Biochemist: The target is phosphoribosyl-AMP cyclohydrolase, with this sequence: MAFDPASLTFDANGLIPAVAQDHATGEVLMMAWMNAEAVARTVETGCVTYWSRSRQAFWVKGETSGHVQRLIELRIDCDRDCLLLLIEQEGPACHTNRRSCFYTALREGEERIILDPMV

The starting binder is a nanobody, numbered sequentially along its chain: EVQLVESGGGLVQAGGSLRLSCAASGFTYSRRVEYWYRQAPGKEREWVAAILLTGTIKYADSVKGRFTISRDNSKNTVYLQMNSLKPEDTAVYYCNVGEFRDYARAIYYWGQGTQVTVSS

Predicted complex (target, then binder):
Amino acid sequence: MAFDPASLTFDANGLIPAVAQDHATGEVLMMAWMNAEAVARTVETGCVTYWSRSRQAFWVKGETSGHVQRLIELRIDCDRDCLLLLIEQEGPACHTNRRSCFYTALREGEERIILDPMV
Amino acid sequence: EVQLVESGGGLVQAGGSLRLSCAASGFTYSRRVEYWYRQAPGKEREWVAAILLTGTIKYADSVKGRFTISRDNSKNTVYLQMNSLKPEDTAVYYCNVGEFRDYARAIYYWGQGTQVTVSS
């Protein structure tokens, strides 16, 4: 069956969450949002493209830093309202220069930074 | 068997030019994205240039206006023309190709790299 981005279940704002995961390690790197066109661009170009809610614009993760997210596989969850992006990405996925945006853990009742910026 | 073989690296003085080639063989599918990456000692590999599935060409800000990526489909070869080279361009340059076997599924391949050294 041919894939059609319109077949996804977008929220009331026309957005679907997308989780980026390191294909090789399984590490969850970040989450961001896509509208239908961002999904289409990701599949059509092979380079992950998100939709920025604050800027109301498309953005290609890593385009400026040199650490673009190269699509390995796009997976759709059981309710079709969330995407998993298996990707290859060299270097940091986070604007804080860390491998993952999930670098703050709640441990022993405190917030702890568990990932350091990459060199 | 997919093979990517880079060539054209070497030693060049600042301001000079080099043309890198990435000869490809063994692909089953024609939908491919082609990248050039580079890695300086002690750093992560970083993106330099790309030809996306749509044919759209993109460059990292650090090389815009100096580098040109191109493809010759008849020779199954991707090129990187590097002009106005600077010492900071010194790195091992890698060809990286994603072969898309169906809708939104790819396998990425790396070449072994070619050394570019720019002396002042």

Structural biologist: All the structures and binding changes here are computational predictions, unconfirmed by measurement.

Biochemist: The first candidate has F to W at position 100, in the binder's CDR3 loop, where phenylalanine rests against target G46. True or false: it would outperform the starting design.

Structural biologist: False, it is predicted to underperform badly. No reliable bound arrangement emerges, so there are no new contacts to inspect. Glycine leaves its backbone open to a flat ring, and the larger indole may fit that spot poorly.

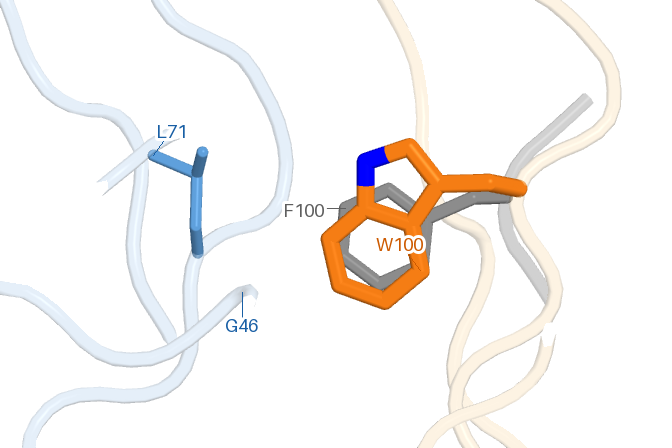
F to W at position 100, overlaid on the parent's pose, with the old side chain gray, the new one orange, and target G46 and L71 blue. Only one of the repeated predictions is pictured each time, with dashes for its possible hydrogen bonds; the discussion ignores those that don't recur across predictions.

Biochemist: Next is T to D at position 54, in CDR2, where threonine lies against target E44. If I order this candidate, should I expect better or worse binding?

Structural biologist: Better; predicted binding improves, and this becomes the parent sequence. D54 only grazes target E44 and T45, and binder Y37 loses contact with target E90. These contacts don't explain the gain, especially as the mutation puts one acid near another.

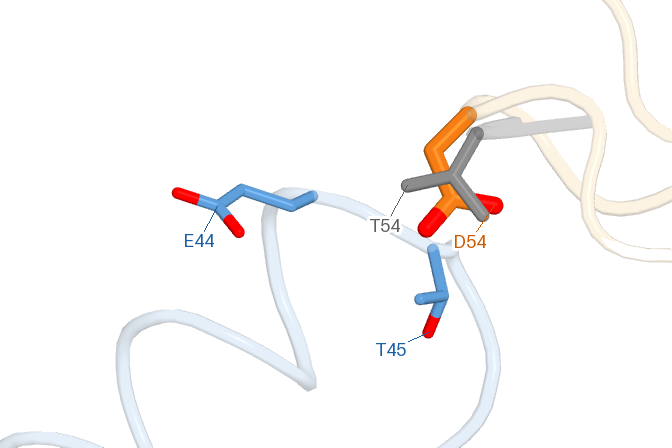
T to D at position 54, beside target E44 and T45.

Biochemist: Binder A104, in CDR3, just brushes target V43 and the strand from L71 to L74. Could A to L at position 104 boost binding?

Structural biologist: Yes, a boost is predicted, and the mutation is carried forward. L104 settles against target V43 and L71, while contacts from binder L53 to target E44 and binder R105 to target E73 drop away. Leucine probably reaches a hydrophobic patch that alanine is too short to cover.

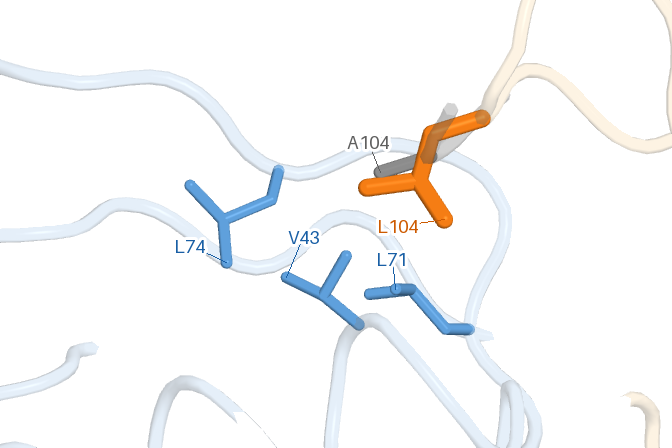
A to L at position 104, with target V43, L71 and L74.

Biochemist: Binder K58, in CDR2, forms a salt bridge with target E63. Claim: K to M at position 58 makes a better binder. Agree or disagree?

Structural biologist: Agree, it is computed to bind better, so M58 joins D54 and L104 in the parent sequence. Methionine gives up the salt bridge and leans on target V60. Salt bridges near water often contribute little, so covering a nonpolar side chain may be worth more.

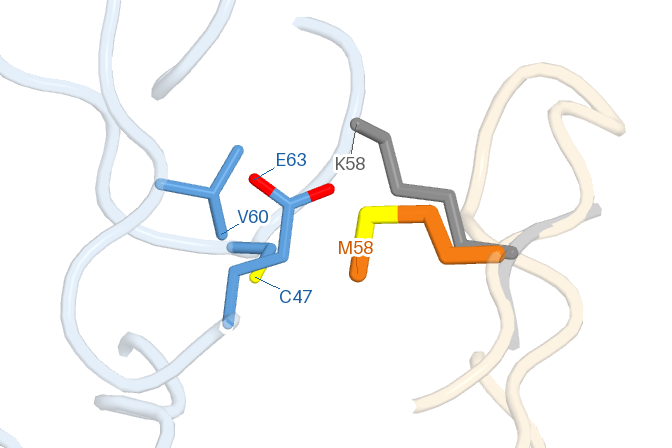
K to M at position 58, with target C47, V60 and E63.

Biochemist: In this parent sequence, binder F100 still sits against target G46. Weaker or stronger: F to W at position 100 on the new background?

Structural biologist: Weaker, by prediction, so F100 stays. This time the modelled tryptophan touches target G46 and L71, while binder L104 loses its hold on L71 and binder E46 leaves target G66. The larger ring may simply compete with the leucine for the same surface.

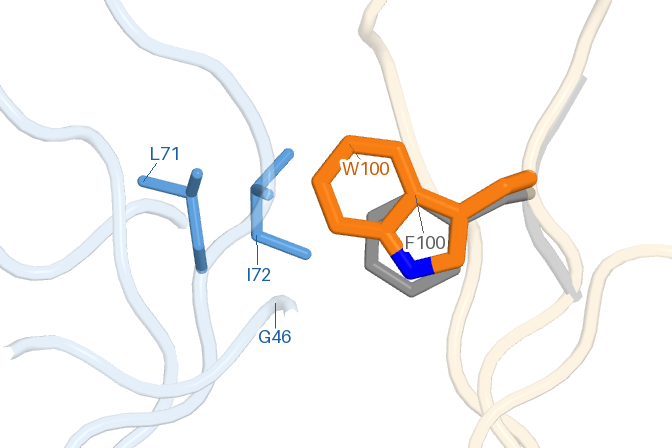
F to W at position 100, with target G46, L71 and I72.

Biochemist: Binder Y29, in CDR1, has no consistent contact with the target. Does Y to S at position 29 push affinity up or down, in your opinion?

Structural biologist: Neither direction, it seems; predicted binding is about the same, and the parent sequence stands. Serine makes no lasting contact either, which suggests that this side chain lies outside the interface.

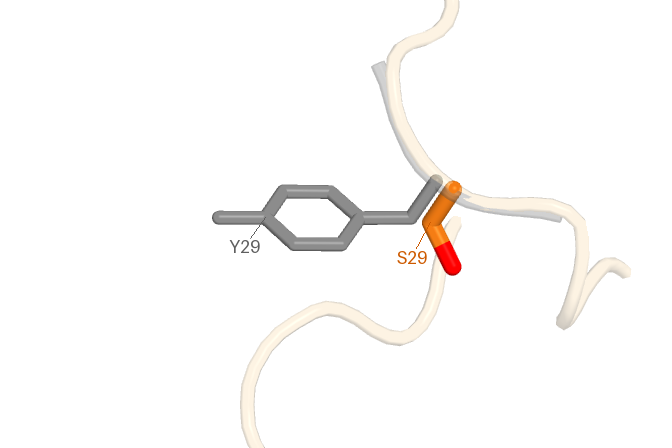
Y to S at position 29, with no target residue close enough to draw.

Biochemist: Binder L53, in CDR2, lies against target E44 and T45, with a backbone-to-backbone hydrogen bond to T45. True or false: L to Q at position 53 would outperform the parent sequence.

Structural biologist: False, it is expected to fall far short. Glutamine only skims those residues, and the backbone bond disappears. Binder R31 and Y108 gain hydrogen bonds to the target backbone, but several framework contacts go. A polar amide seems a poor substitute for leucine's snug nonpolar fit.

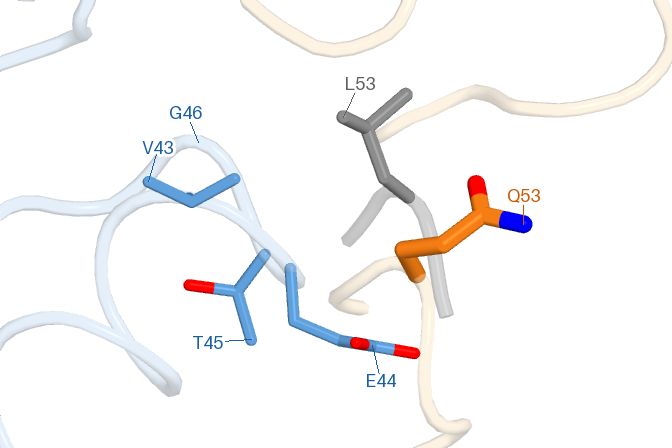
L to Q at position 53, with target V43, E44, T45 and G46.

Biochemist: I'm considering ordering R to E at position 101, a CDR3 site with no stable target contact. Would it bind better or worse?

Structural biologist: Worse; computed binding drops, so R101 stays. Glutamate finds no partner either, and binder D54 is no longer close to target E44, so direct contacts don't explain the loss. The charge reversal might alter the loop's shape or be repelled at a distance by this glutamate-rich site.

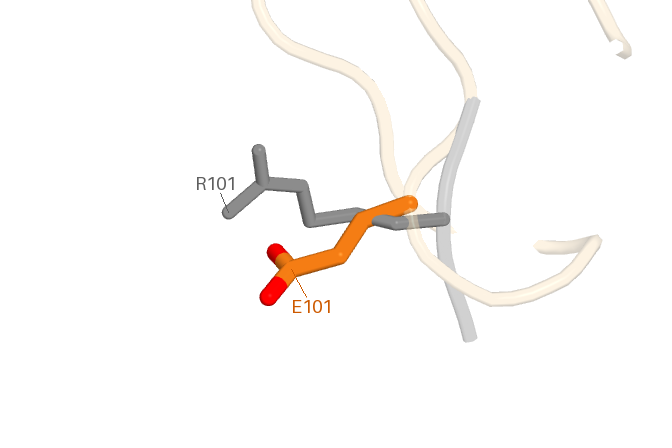
R to E at position 101, with no target residue near enough to show.

Biochemist: Could L to G at position 53 boost binding? It removes the side chain that meets target E44 and T45.

Structural biologist: No, it is predicted to reduce binding sharply. Glycine keeps the backbone bond to target T45, and binder R31 bonds to the backbone of target V43 and E44, but the leucine's packing is gone. The hydrogen bonds apparently cannot replace it, and glycine may also loosen the loop.

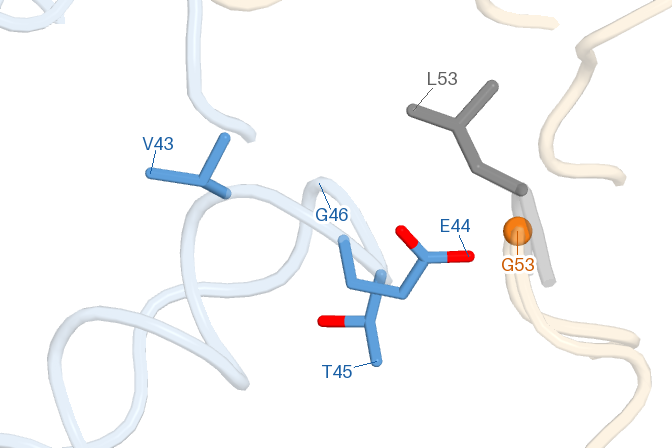
L to G at position 53, alongside target V43 through G46.

Biochemist: Claim: L to V at position 53, putting a shorter hydrophobic side chain where leucine meets target E44 and T45, improves on the parent sequence. Agree or disagree?

Structural biologist: Disagree; its modelled binding is much worse. Valine retains both the packing and the backbone bond with target T45 but misses target E44. Binder N96 also loses its hydrogen bond to target R70. I infer that leucine's reach and shape matter along with its hydrophobicity.

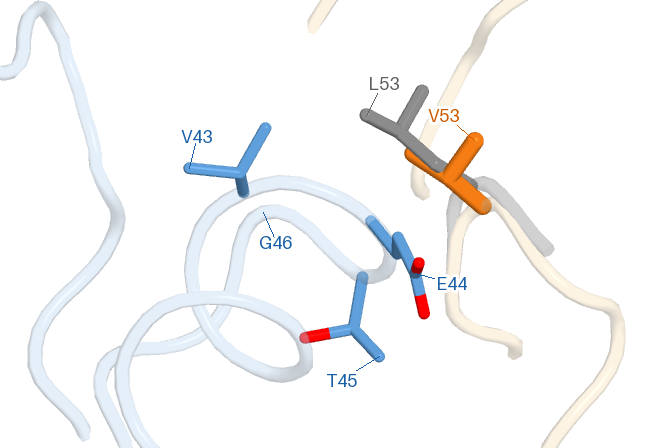
L to V at position 53, alongside target V43 through G46.

Biochemist: Binder D54 sits near target E44, and both are negatively charged. Weaker or stronger: the binder with D to Y at position 54?

Structural biologist: Much weaker in the prediction, and no dependable pose emerges. Tyrosine removes the pairing of like charges, but its ring may be too bulky for this part of the loop. Without a pose, that remains a guess.

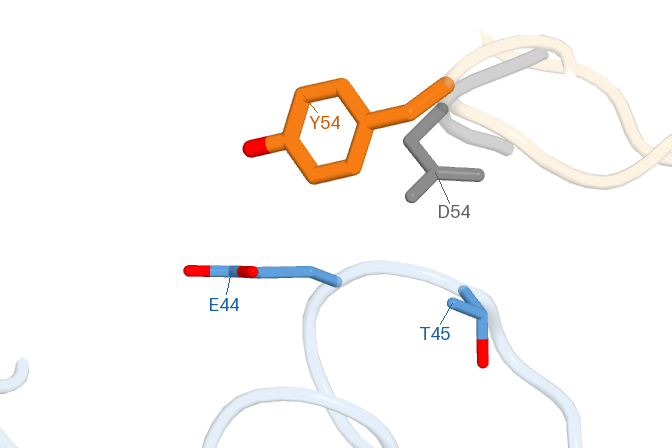
D to Y at position 54, with target E44 and T45.

Biochemist: The backbone of binder A106, in CDR3, hydrogen bonds to that of target I72. Would you expect A to F at position 106 to push affinity up or down?

Structural biologist: Down, by a large predicted margin. The backbone bond survives and the ring reaches target G46 and L71, but binder L104 loses target L71 and binder Y37 loses target E90. As with tryptophan at 100, added bulk may displace neighbours that already fit.

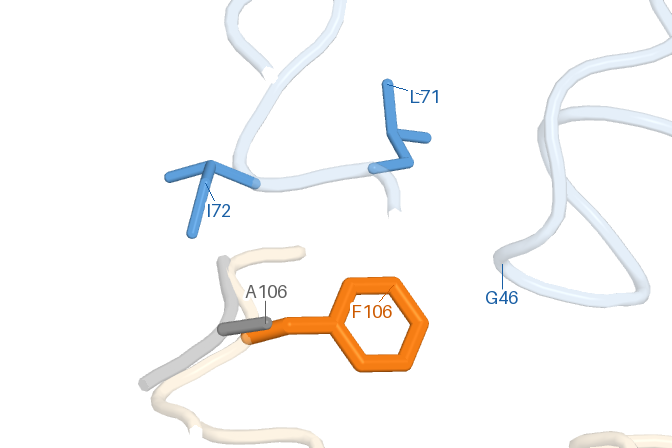
A to F at position 106, with target G46, L71 and I72.

Biochemist: D to T at position 54 replaces the acid near target E44 with the original residue. True or false: this candidate would outperform the parent sequence.

Structural biologist: False, it is predicted to do far worse. Threonine rests on target E44 again, while binder Y37, E46 and L104 lose their contacts with target E90, G66 and L71, respectively. Aspartate thus beats threonine on two backgrounds, perhaps through how the binder seats, though its own contacts don't show why.

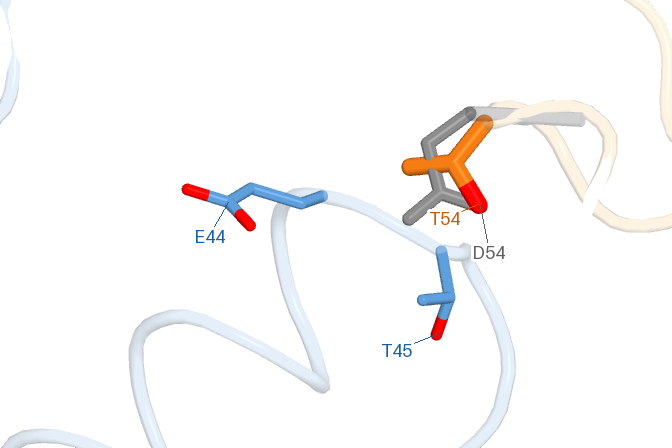
D to T at position 54, with target E44 and T45.

Biochemist: Suppose I order L to T at position 53, swapping the leucine on target E44 and T45 for a small polar residue. Better or worse?

Structural biologist: Worse; predicted binding drops steeply. Threonine touches target T45 and hydrogen bonds to the backbone of target E44, but loses the backbone bond to T45. Binder R31 again gains hydrogen bonds without rescuing the candidate. Every replacement tried here gives up close packing against target E44, which suggests that this fit matters.

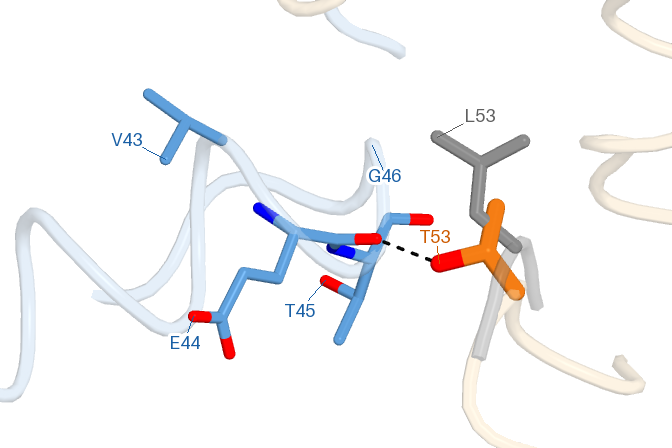
L to T at position 53, alongside target V43 through G46.

Biochemist: Binder Y108, in CDR3, contacts target R70, L71, I72 and E88 and hydrogen bonds to the L71 backbone. Could Y to A at position 108 boost binding?

Structural biologist: No, a severe loss is predicted, with no trustworthy model of the complex. A methyl group can neither span those residues nor form a hydrogen bond, so the mutation probably removes a central anchor.

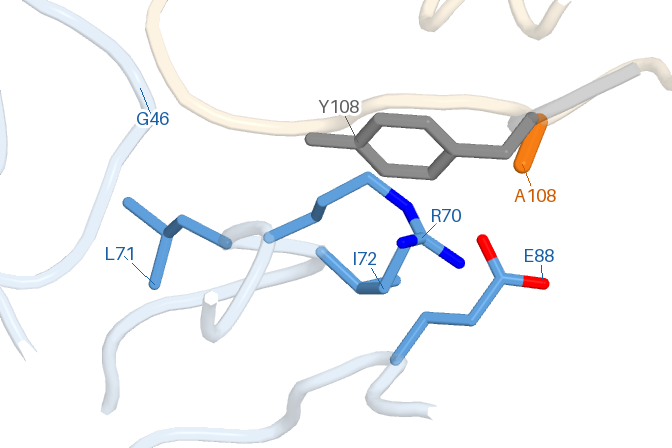
Y to A at position 108, with target G46, R70, L71, I72 and E88.

Biochemist: Claim: F to G at position 100, removing the ring that lies on target G46, gives a better binder. Agree or disagree?

Structural biologist: Disagree; it is computed to bind far worse, and its placement on the target is uncertain. Losing the ring probably costs packing, and glycine may make CDR3 floppier. Since tryptophan also fares poorly, phenylalanine looks well matched to the space.

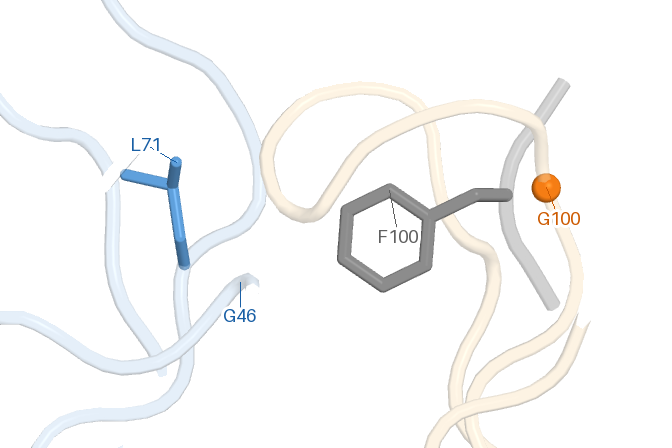
F to G at position 100, overlaid on the parent's pose, with target G46 and L71.

Biochemist: Binder L104 covers target V43 and L71. Weaker or stronger: the binder with L to A at position 104?

Structural biologist: Neither; the two are predicted to be about level, so L104 is retained. Alanine makes no steady contact, but binder R105 now lies against target I72 and forms a salt bridge with target E73, despite approaching the positive target R75. That rearrangement may compensate, so leucine's earlier advantage seems to depend on context.

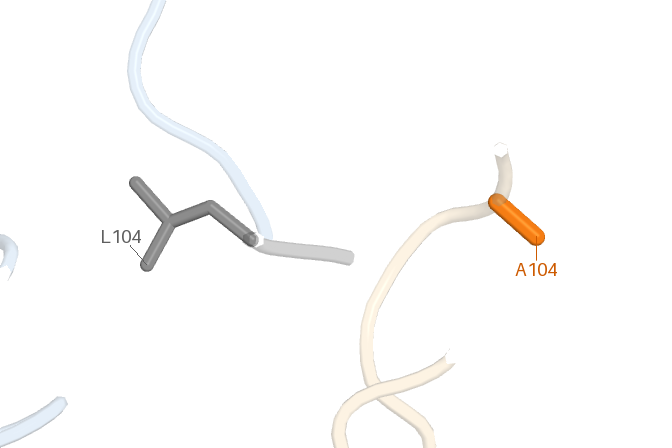
L to A at position 104, with the parent overlaid on the new pose and no target residue close enough to draw.

Biochemist: Y to R at position 108 replaces the ring that meets target R70, L71, I72 and E88 with a positive side chain. In your view, does affinity go up or down?

Structural biologist: Far down, according to the prediction, and no convincing pose is found. Arginine could in principle pair with target E88, but it would also sit near target R70. Together with the alanine result, this suggests that the site depends on tyrosine's shape and hydrogen bonding.

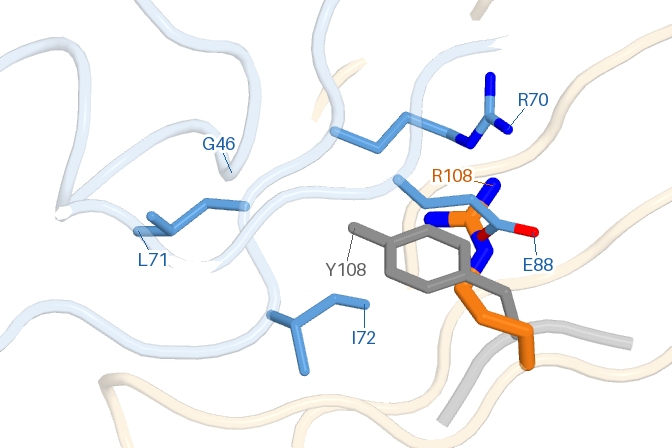
Y to R at position 108, with target G46, R70, L71, I72 and E88.

Biochemist: Which design comes out best overall?

Structural biologist: The one combining T to D at position 54, K to M at position 58 and A to L at position 104. It has a confidently modelled interface and is predicted to bind far better than the start. Its sequence is: EVQLVESGGGLVQAGGSLRLSCAASGFTYSRRVEYWYRQAPGKEREWVAAILLDGTIMYADSVKGRFTISRDNSKNTVYLQMNSLKPEDTAVYYCNVGEFRDYLRAIYYWGQGTQVTVSS

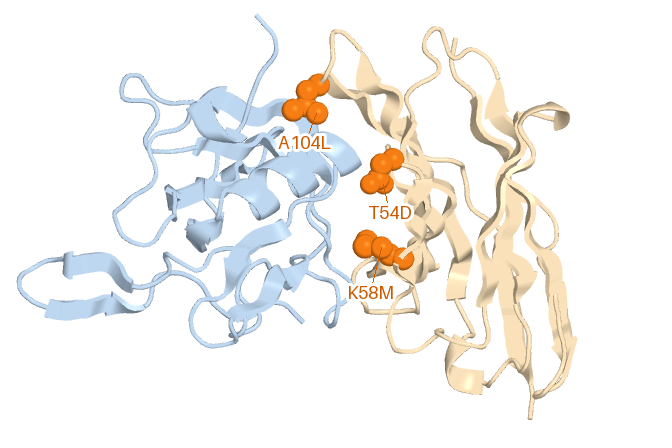
The whole final complex, with the target pale blue, the binder pale orange and the side chains that differ from the start as orange spheres.

Biochemist: So what does this target want from a binder?

Structural biologist: The predictions favor closely fitted side chains at three binder positions: tyrosine at 108 against the target strand from R70 to I72, phenylalanine at 100 over target G46, and leucine at 53 against target E44 and T45. They also favor methionine at 58 on target V60, a small alanine at 106, and aspartate at 54, although the reason for the aspartate is unclear. Leucine at 104 suits target V43 and L71, but alanine ties it on the final background.

The modelled interface also uses positions that no candidate varies: binder Y35, Y37 and N96 meet target R70, binder W47 covers target E63, G66 and V68, and binder R45 and W110 rest on target E90.

The predictions argue against adding bulky rings at 54 or 106, enlarging or removing the ring at 100, shortening L53 or making it polar, replacing Y108, and reversing the charge of R101. They favor preserving the existing packing over gaining new contacts at its expense.